The target was an HPr family phosphocarrier protein from Clostridium, or possibly one domain of it. HPr proteins relay phosphoryl groups during bacterial sugar uptake.

The site spanned a face of beta strands, with neighbouring loop and helix residues. It offered hydrophobic and aromatic side chains (Tyr5, Phe36, Tyr41, Leu62, Val64) alongside charged ones (Arg32, Asp40, Asp49, Glu66). The binder was a nanobody, numbered here sequentially along its chain, and each step edited the baseline, the best design up to that point. All structures and outcomes were model predictions, untested by experiment.

Target sequence: MIQNYVKINNKTGIHAIPATMITKVAREFEARISMFKSTDYCNACVSTDILSMNLVHGDELLLVAEGYDELQAIEEMKKLIESDFGI

Starting nanobody: QVQLQESGGGLVQAGDSLRLSCAASGRTSSIIIMGWFRQAPGKEREFVAASVDNEYYADSVKGRFTISRNNAKNTVYLQMNSLKPEDTAVYYCVAAKPDYGNSMRRPSGYDYWGQGTQVTVSS

Structure prediction before any mutation:
């Protein structure tokens, strides 16, 4: 199990398009990927739960991954989440 | 399946310290959240503390209680200092493998519950 902090840099936050991109990338890994905003949490593979987190520009999240590919999962998820999602 | 076994409960006096331990066994892979709830007689289960990477505390215990975790042993600890009679409760170890969104502060946020250990604080 490994963990890393990520910051939402996208100025429009995590709406339906970024949430879908997050789930598509998360589903490519065997590792279980969880996202935490304070005490609230979601599974990165469930886009409706990501949307329910109300993630906005400047929010900081803890990413947690556990599985045989957990290192690659954290690296790719951090890169995506801190990006502008190509928008 | 995950089994949680608490230990370290007992009878102490106000101002004393006590340390609870909880060992997880069984299919412990993907246990992301471990923590503690408590239930006093006639009250609902109340969030005490939770650990992921950071530690999270109920306001009533912040500064007095410290949660810690040994991932290699799948064990979580609760160091309880400056105990008060109002801390008297059954303390439950809790754990989650988050499949869906929820909160560490809610009982529904946890998949696994221990049997509980009694903590009694006399004045």
């Amino acid at each position: 199990m490994i963990q890393n902090y990520v910051k939402i840099n996208n100025k429009t936050g995590i709406h339906a398009i970024p949430a879908t991109m997050i789930t598509k990338v998360a589903r490519e890994f065997e590792a279980r990927i969880s996202m935490f905003k304070s005490t609230d949490y979601c599974n990165a593979c469930v886009s409706t739960d990501i949307l329910s987190m109300n993630l906005v520009h400047g929010d900081e999240l803890l990413l947690v991954a556990e599985g045989y590919d957990e290192l690659q999962a954290i690296e790719e998820m951090k890169k995506l989440i801190e990006s502008d999602f190509g928008i | 399946q995950v089994q949680l076994q608490e230990s370290g409960g007992g009878l102490v006096q106000a101002g004393d310290s006590l340390r609870l331990s909880c060992a997880a066994s069984g299919r412990t892979s993907s246990i992301i959240i471990m923590g503690w709830f408590r239930q006093a007689p006639g009250k609902e289960r109340e969030f005490v503390a939770a650990s992921v990477d950071n530690e999270y505390y109920a306001d009533s215990v912040k500064g007095r209680f410290t949660i810690s975790r040994n991932n290699a042993k799948n064990t979580v600890y609760l160091q309880m200092n400056s105990l008060k009679p109002e801390d008297t409760a059954v303390y439950y170890c809790v754990a989650a493998k988050p499949d869906y969104g929820n909160s560490m502060r809610r009982p529904s946020g946890y998949d696994y519950w221990g049997q509980g250990t009694q903590v009694t604080v006399s004045s």

## Step 1: p.Ile33Val

The binder's Ile33, in CDR1, rested against target Phe36 and Tyr41. Trimming it to valine gave a tie with the baseline in predicted binding. Valine kept Phe36 but lost Tyr41, and two backbone hydrogen bonds disappeared elsewhere. Those contacts seemed dispensable, but with nothing gained, Ile33 stayed.

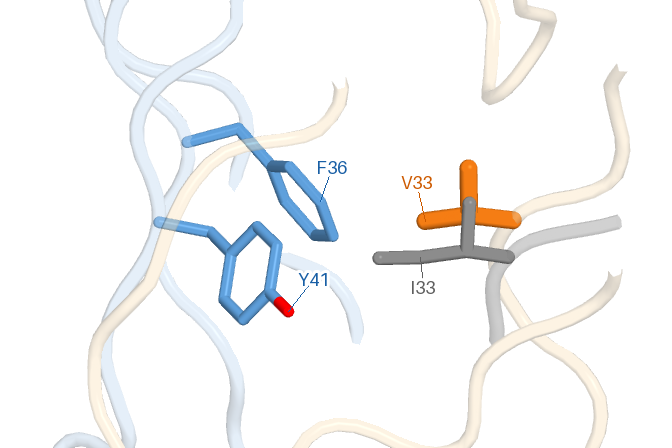
The p.Ile33Val edit beside target Phe36 and Tyr41, with the old side chain gray, the new one orange and target residues blue. These views use one predicted model apiece and draw its polar contacts as dashes; a bond that most other predictions lack is treated as absent in the text.

## Step 2: p.Asn102Tyr

Asn102, in the binder's CDR3, lay against target Tyr41, and their backbones shared a hydrogen bond. Tyrosine here seemed to hurt predicted binding badly. The variant could not be placed reliably, so the cause was uncertain; a bulky ring may have disturbed the close backbone pairing.

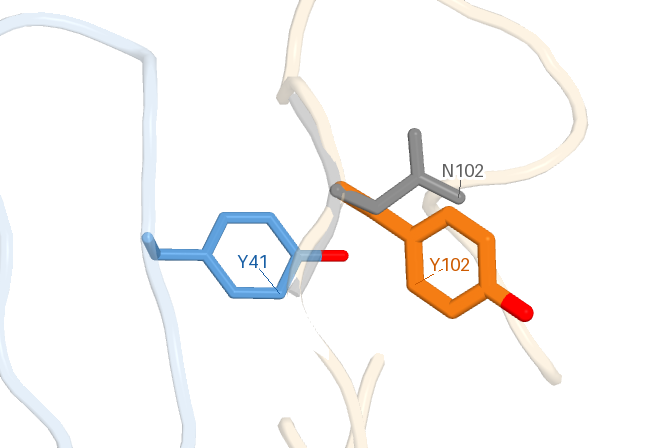
The p.Asn102Tyr edit near target Tyr41.

## Step 3: p.Ile32Val

The binder's Ile32, in CDR1, touched target Phe36 and Val64. Once it became valine, the modelled interaction was strengthened, and this became the baseline. Valine kept both partners, while binder Pro98 gained contact with target Ser34. Backbone hydrogen bonds to target Glu66 and Arg32 were lost. Removing one carbon may have let the loops settle more snugly against the strands.

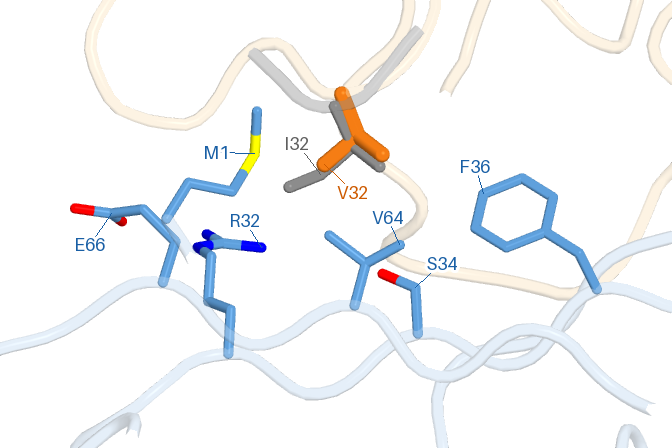
The p.Ile32Val edit with target Phe36, Val64 and Ser34.

## Step 4: p.Ser103Phe

Ser103, in the binder's CDR3, hydrogen-bonded to target Asp40. The phenylalanine variant was predicted to bind far less avidly than the baseline. No dependable binding arrangement emerged. Phenylalanine has no hydroxyl to offer the carboxylate, and its size may have added to the problem.

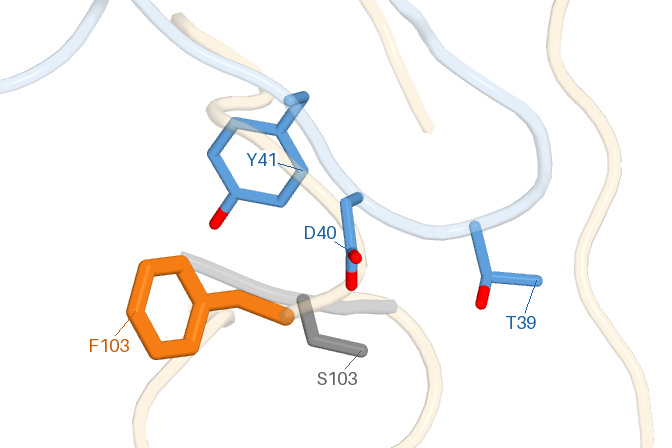
The p.Ser103Phe variant laid onto the earlier design's pose, near target Thr39, Asp40 and Tyr41.

## Step 5: p.Val32Tyr + p.Ile33Thr

Binder Val32 and Ile33 both met target Phe36, with the first also touching Val64 and the second Tyr41. Against the double edit, the baseline held a large predicted advantage. The variant's position on the target was uncertain. Tyrosine might have crowded the patch, or threonine made it too polar, but their effects could not be separated.

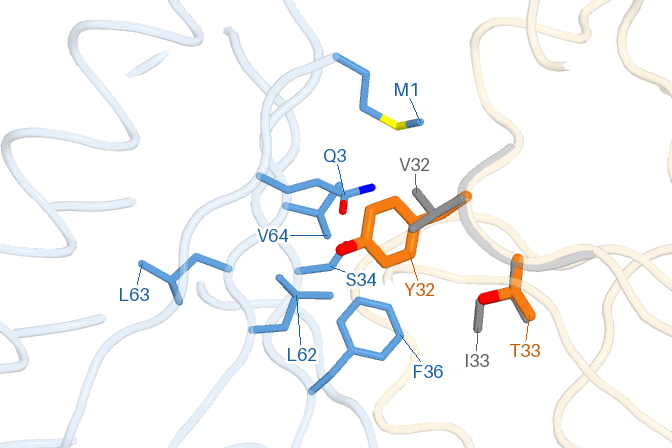
The p.Val32Tyr + p.Ile33Thr variant laid onto the earlier design's pose, near target Phe36, Leu62 and Val64.

## Step 6: p.Tyr100Asp

Tyr100, in the binder's CDR3, only grazed target Tyr41, Asn43 and Asp49. Switching to aspartate appeared very damaging to predicted binding. The new carboxylate sat close to target Asp49, so repulsion between negative charges was the likely cause.

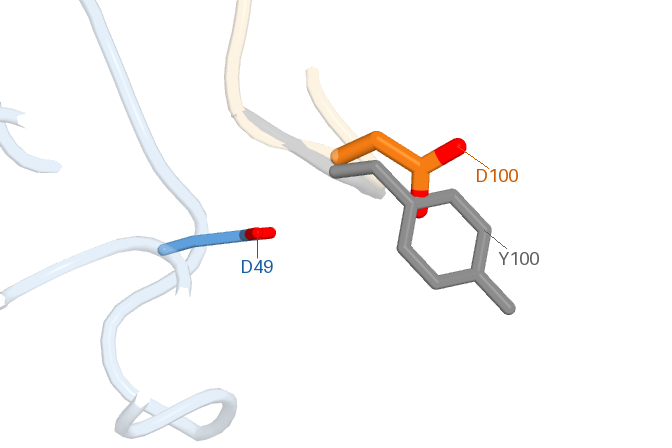
The p.Tyr100Asp edit near target Asp49.

## Step 7: p.Asp53Arg + p.Tyr100Arg

Asp53, in the binder's CDR2, touched target Gln3 and Leu62 and hydrogen-bonded to Tyr5, while binder Tyr100 still made only glancing contacts. With both changed to arginine, the computed interaction grew stronger, and the pair entered the baseline.

Arg53 hydrogen-bonded to the backbone of target Gln3 and lay along Tyr5 and Leu62. Arg100 met target Val46 and formed a salt bridge with Asp49. Binder Pro98 also regained its backbone bond to target Arg32. Opposite charges at Asp49 offered a plausible explanation, though neither edit was tested alone.

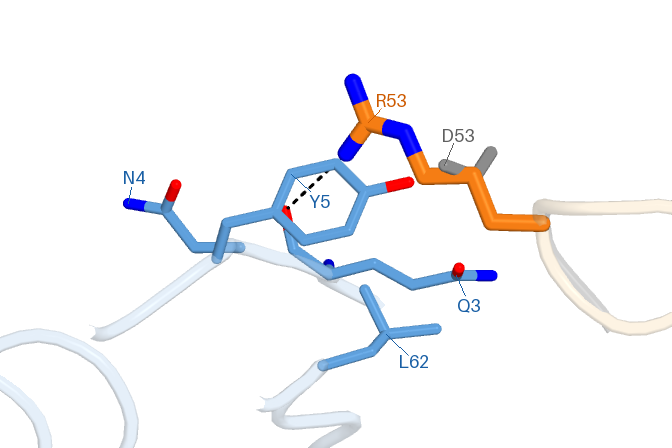
The p.Asp53Arg edit with target Gln3, Tyr5 and Leu62.

## Step 8: p.Ser30Trp

Ser30, in the binder's CDR1, contacted only target Glu66. The tryptophan variant was expected to bind more avidly than the baseline, and replaced it. Trp30 spread across target Arg32, Ile33, Ser34, Val64, Ala65 and Glu66, and its backbone hydrogen-bonded to Glu66. The broad ring probably covered surface that serine could not reach, outweighing the renewed loss of the bond from binder Pro98 to target Arg32.

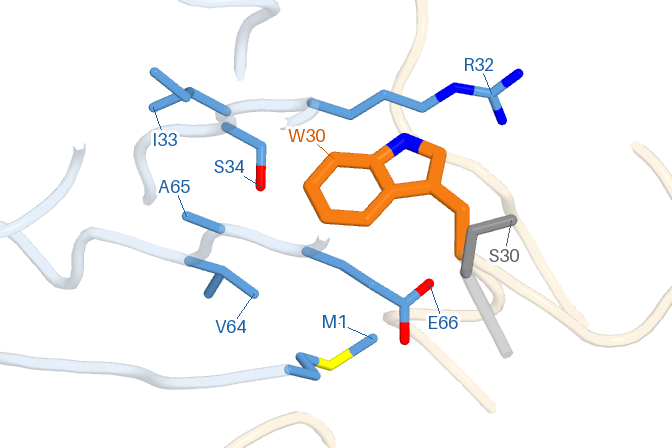
The p.Ser30Trp edit with target Arg32, Ile33, Ser34, Val64, Ala65 and Glu66.

## Step 9: p.Asn54Asp

Asn54, in the binder's CDR2, hydrogen-bonded to target Tyr5. Aspartate and the baseline came out about even in predicted binding, so asparagine stayed. The bond survived, likely because either side chain can accept a hydrogen bond from a tyrosine hydroxyl.

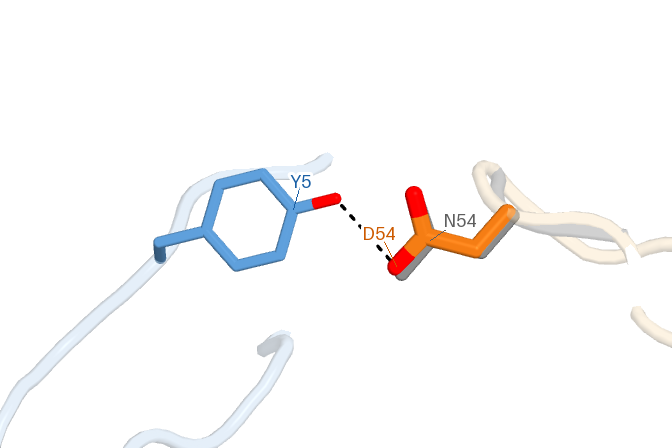
The p.Asn54Asp edit beside target Tyr5.

## Step 10: p.Arg100Pro

Binder Arg100 touched target Val46 and paired with Asp49. Proline seemed to do great harm to modelled binding. It only brushed target Tyr41 and Asp49, and neighbouring binder Asp99 rearranged its contacts with target Asn43. Losing the salt bridge probably mattered, although proline's rigid backbone could also have strained the loop.

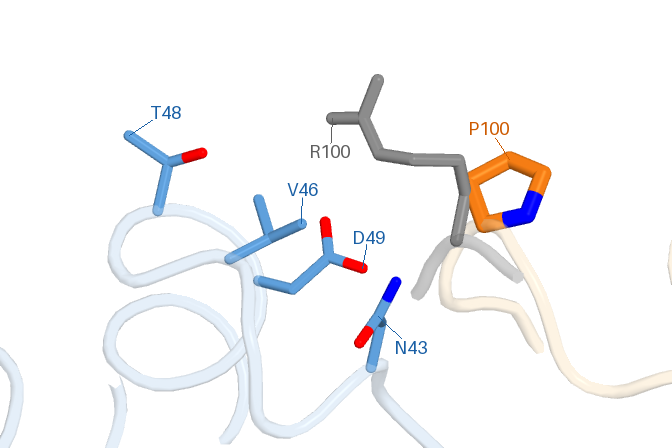
The p.Arg100Pro edit with target Asn43, Val46 and Asp49.

## Step 11: p.Asn54Leu

This edit again replaced binder Asn54, the hydrogen-bond partner of target Tyr5. With leucine in place, the predicted interaction was severely undermined. Leucine, similar in size but nonpolar, scarcely reached Tyr5. Since aspartate had been tolerated, the position appeared to need a polar group able to make that bond.

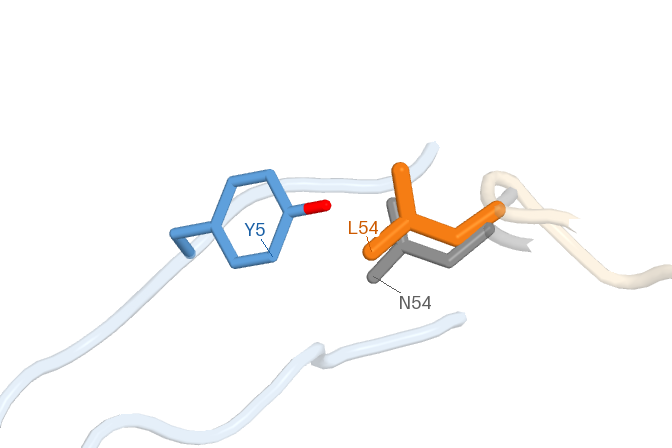
The p.Asn54Leu edit near target Tyr5.

## Step 12: p.Arg53Glu

Binder Arg53 lay against target Gln3, Tyr5 and Leu62 and bonded to the Gln3 backbone. The glutamate variant was predicted to bind about as well as the baseline, which kept arginine. Glutamate lost Gln3 but retained Tyr5 and Leu62. Charge therefore seemed to matter little here, hinting that step 7 owed more to Arg100.

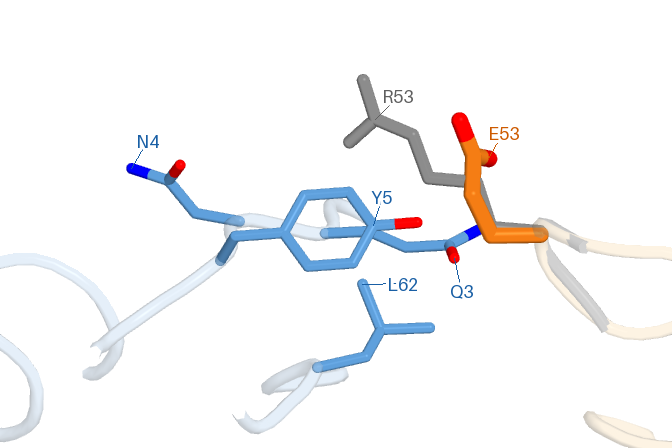
The p.Arg53Glu edit with target Gln3, Tyr5 and Leu62.

## Step 13: p.Trp30Ser + p.Val32Ile

This pair restored the binder's original CDR1. Trp30 had covered target Arg32 to Ser34 and Val64 to Glu66, while Val32 touched Met1, Phe36 and Val64. Predicted binding favored the baseline by a wide margin. Serine only skimmed target Arg32 and Glu66, isoleucine lost Met1, and binder Pro98 left Ser34. Backbone bonds gained elsewhere apparently could not replace that packing, though this step could not divide the blame between the edits.

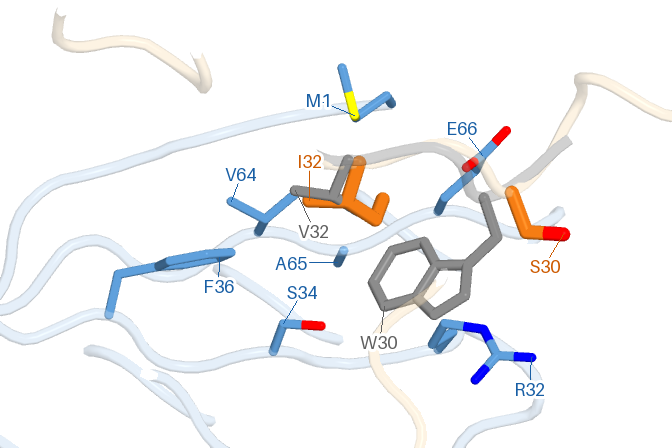
The p.Trp30Ser + p.Val32Ile edits with target Met1, Arg32, Phe36, Val64 and Glu66.

## Step 14: p.Pro98Asp

Pro98, in the binder's CDR3, nestled against target Ser34 and Tyr41. Aspartate looked sharply detrimental to predicted binding. With no trustworthy pose, the reason remained a guess: the edit may have loosened the loop or put a charge where a nonpolar ring fitted better.

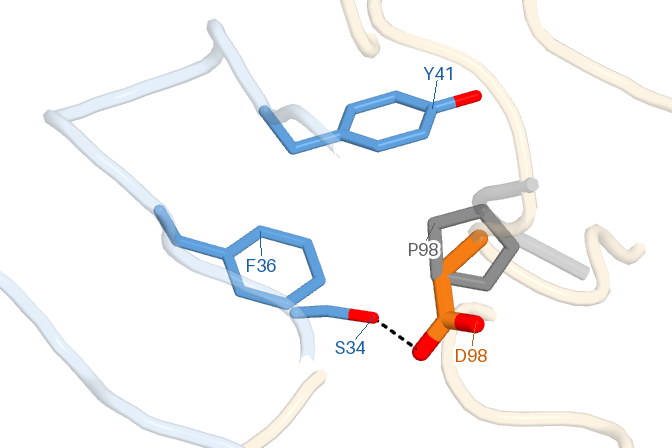
The p.Pro98Asp edit near target Ser34, Phe36 and Tyr41.

## Step 15: p.Val32Ile

Binder Val32, in contact with target Met1, Phe36 and Val64, was now reverted alone. Once the edit was made, the modelled interaction was greatly weakened. Isoleucine kept Phe36 and Val64 but lost Met1, and binder Trp30 lost target Ile33, Ser34 and Val64. The extra carbon seemed to keep the tryptophan from seating fully, a cost that new backbone bonds elsewhere did not offset.

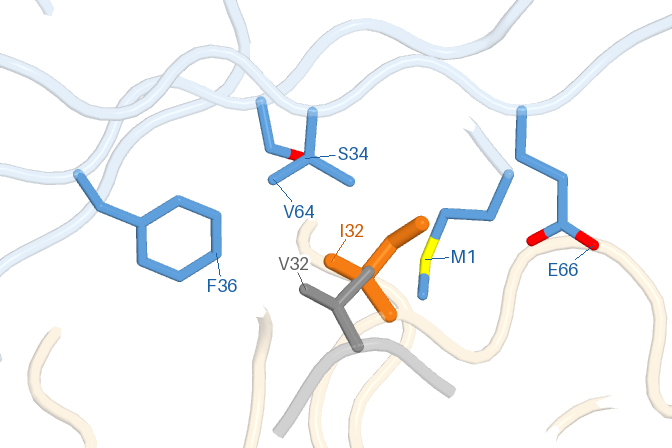
The p.Val32Ile edit with target Met1, Ser34, Phe36 and Val64.

## Step 16: p.Trp30Lys

Binder Trp30 lay across the target strands carrying Arg32 and Glu66. The lysine variant was expected to bind much less avidly than the baseline. Lysine formed a salt bridge with target Glu30 and kept its contacts with Arg32 and Glu66, but gave up Ile33, Ser34, Val64 and Ala65. An exposed charge pair was apparently a poor substitute for broad coverage.

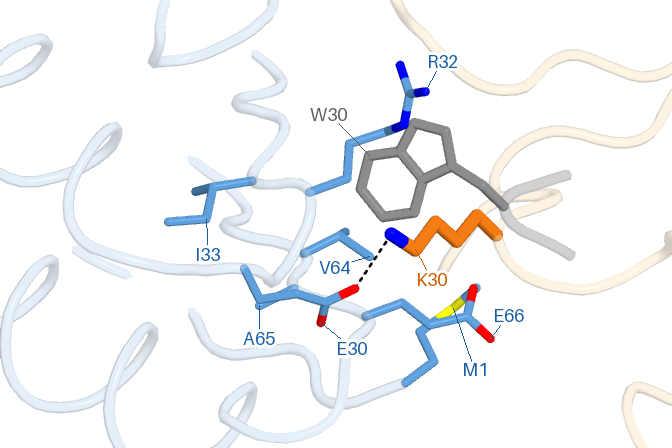
The p.Trp30Lys edit with target Glu30, Arg32, Val64 and Glu66.

## What the predictions favor

The best design came from step 8 and carried p.Ser30Trp + p.Ile32Val + p.Asp53Arg + p.Tyr100Arg. It was predicted to bind far better than the start, with a confidently modelled interface.

Final nanobody: QVQLQESGGGLVQAGDSLRLSCAASGRTSWIVIMGWFRQAPGKEREFVAASVRNEYYADSVKGRFTISRNNAKNTVYLQMNSLKPEDTAVYYCVAAKPDRGNSMRRPSGYDYWGQGTQVTVSS

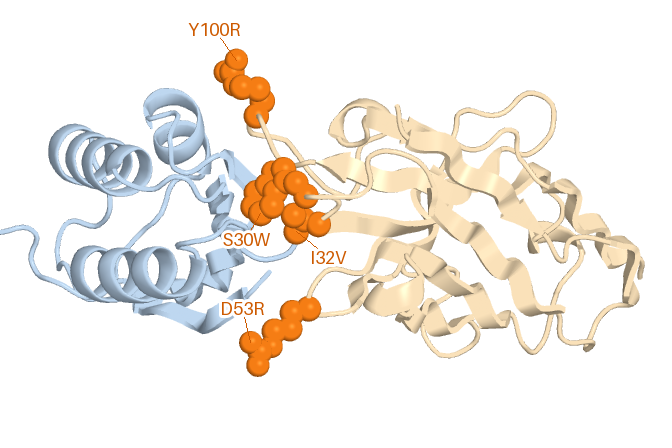
The final complex, with the target pale blue, the binder pale orange and side chains that differ from the start shown as orange spheres.

In CDR1, the predictions favored a broad aromatic at binder position 30 and a compact valine at 32, together covering the target around Ser34, Phe36 and Val64. Position 33 accepted isoleucine or valine. In CDR2, position 54 needed a hydrogen-bond partner for target Tyr5, while 53 tolerated a long side chain of either charge.

In CDR3, they favored arginine at 100, facing target Asp49, and keeping Pro98, Asn102 and Ser103 along the target's Ser34, Asp40 and Tyr41. Binder Val52, Tyr56 and Met104 also contacted the target but were never varied.

The choices to avoid, by these predictions, were lysine at binder position 30, extra bulk at 32, leucine at 54, aspartate at 98, aspartate or proline at 100, and large rings at 102 or 103.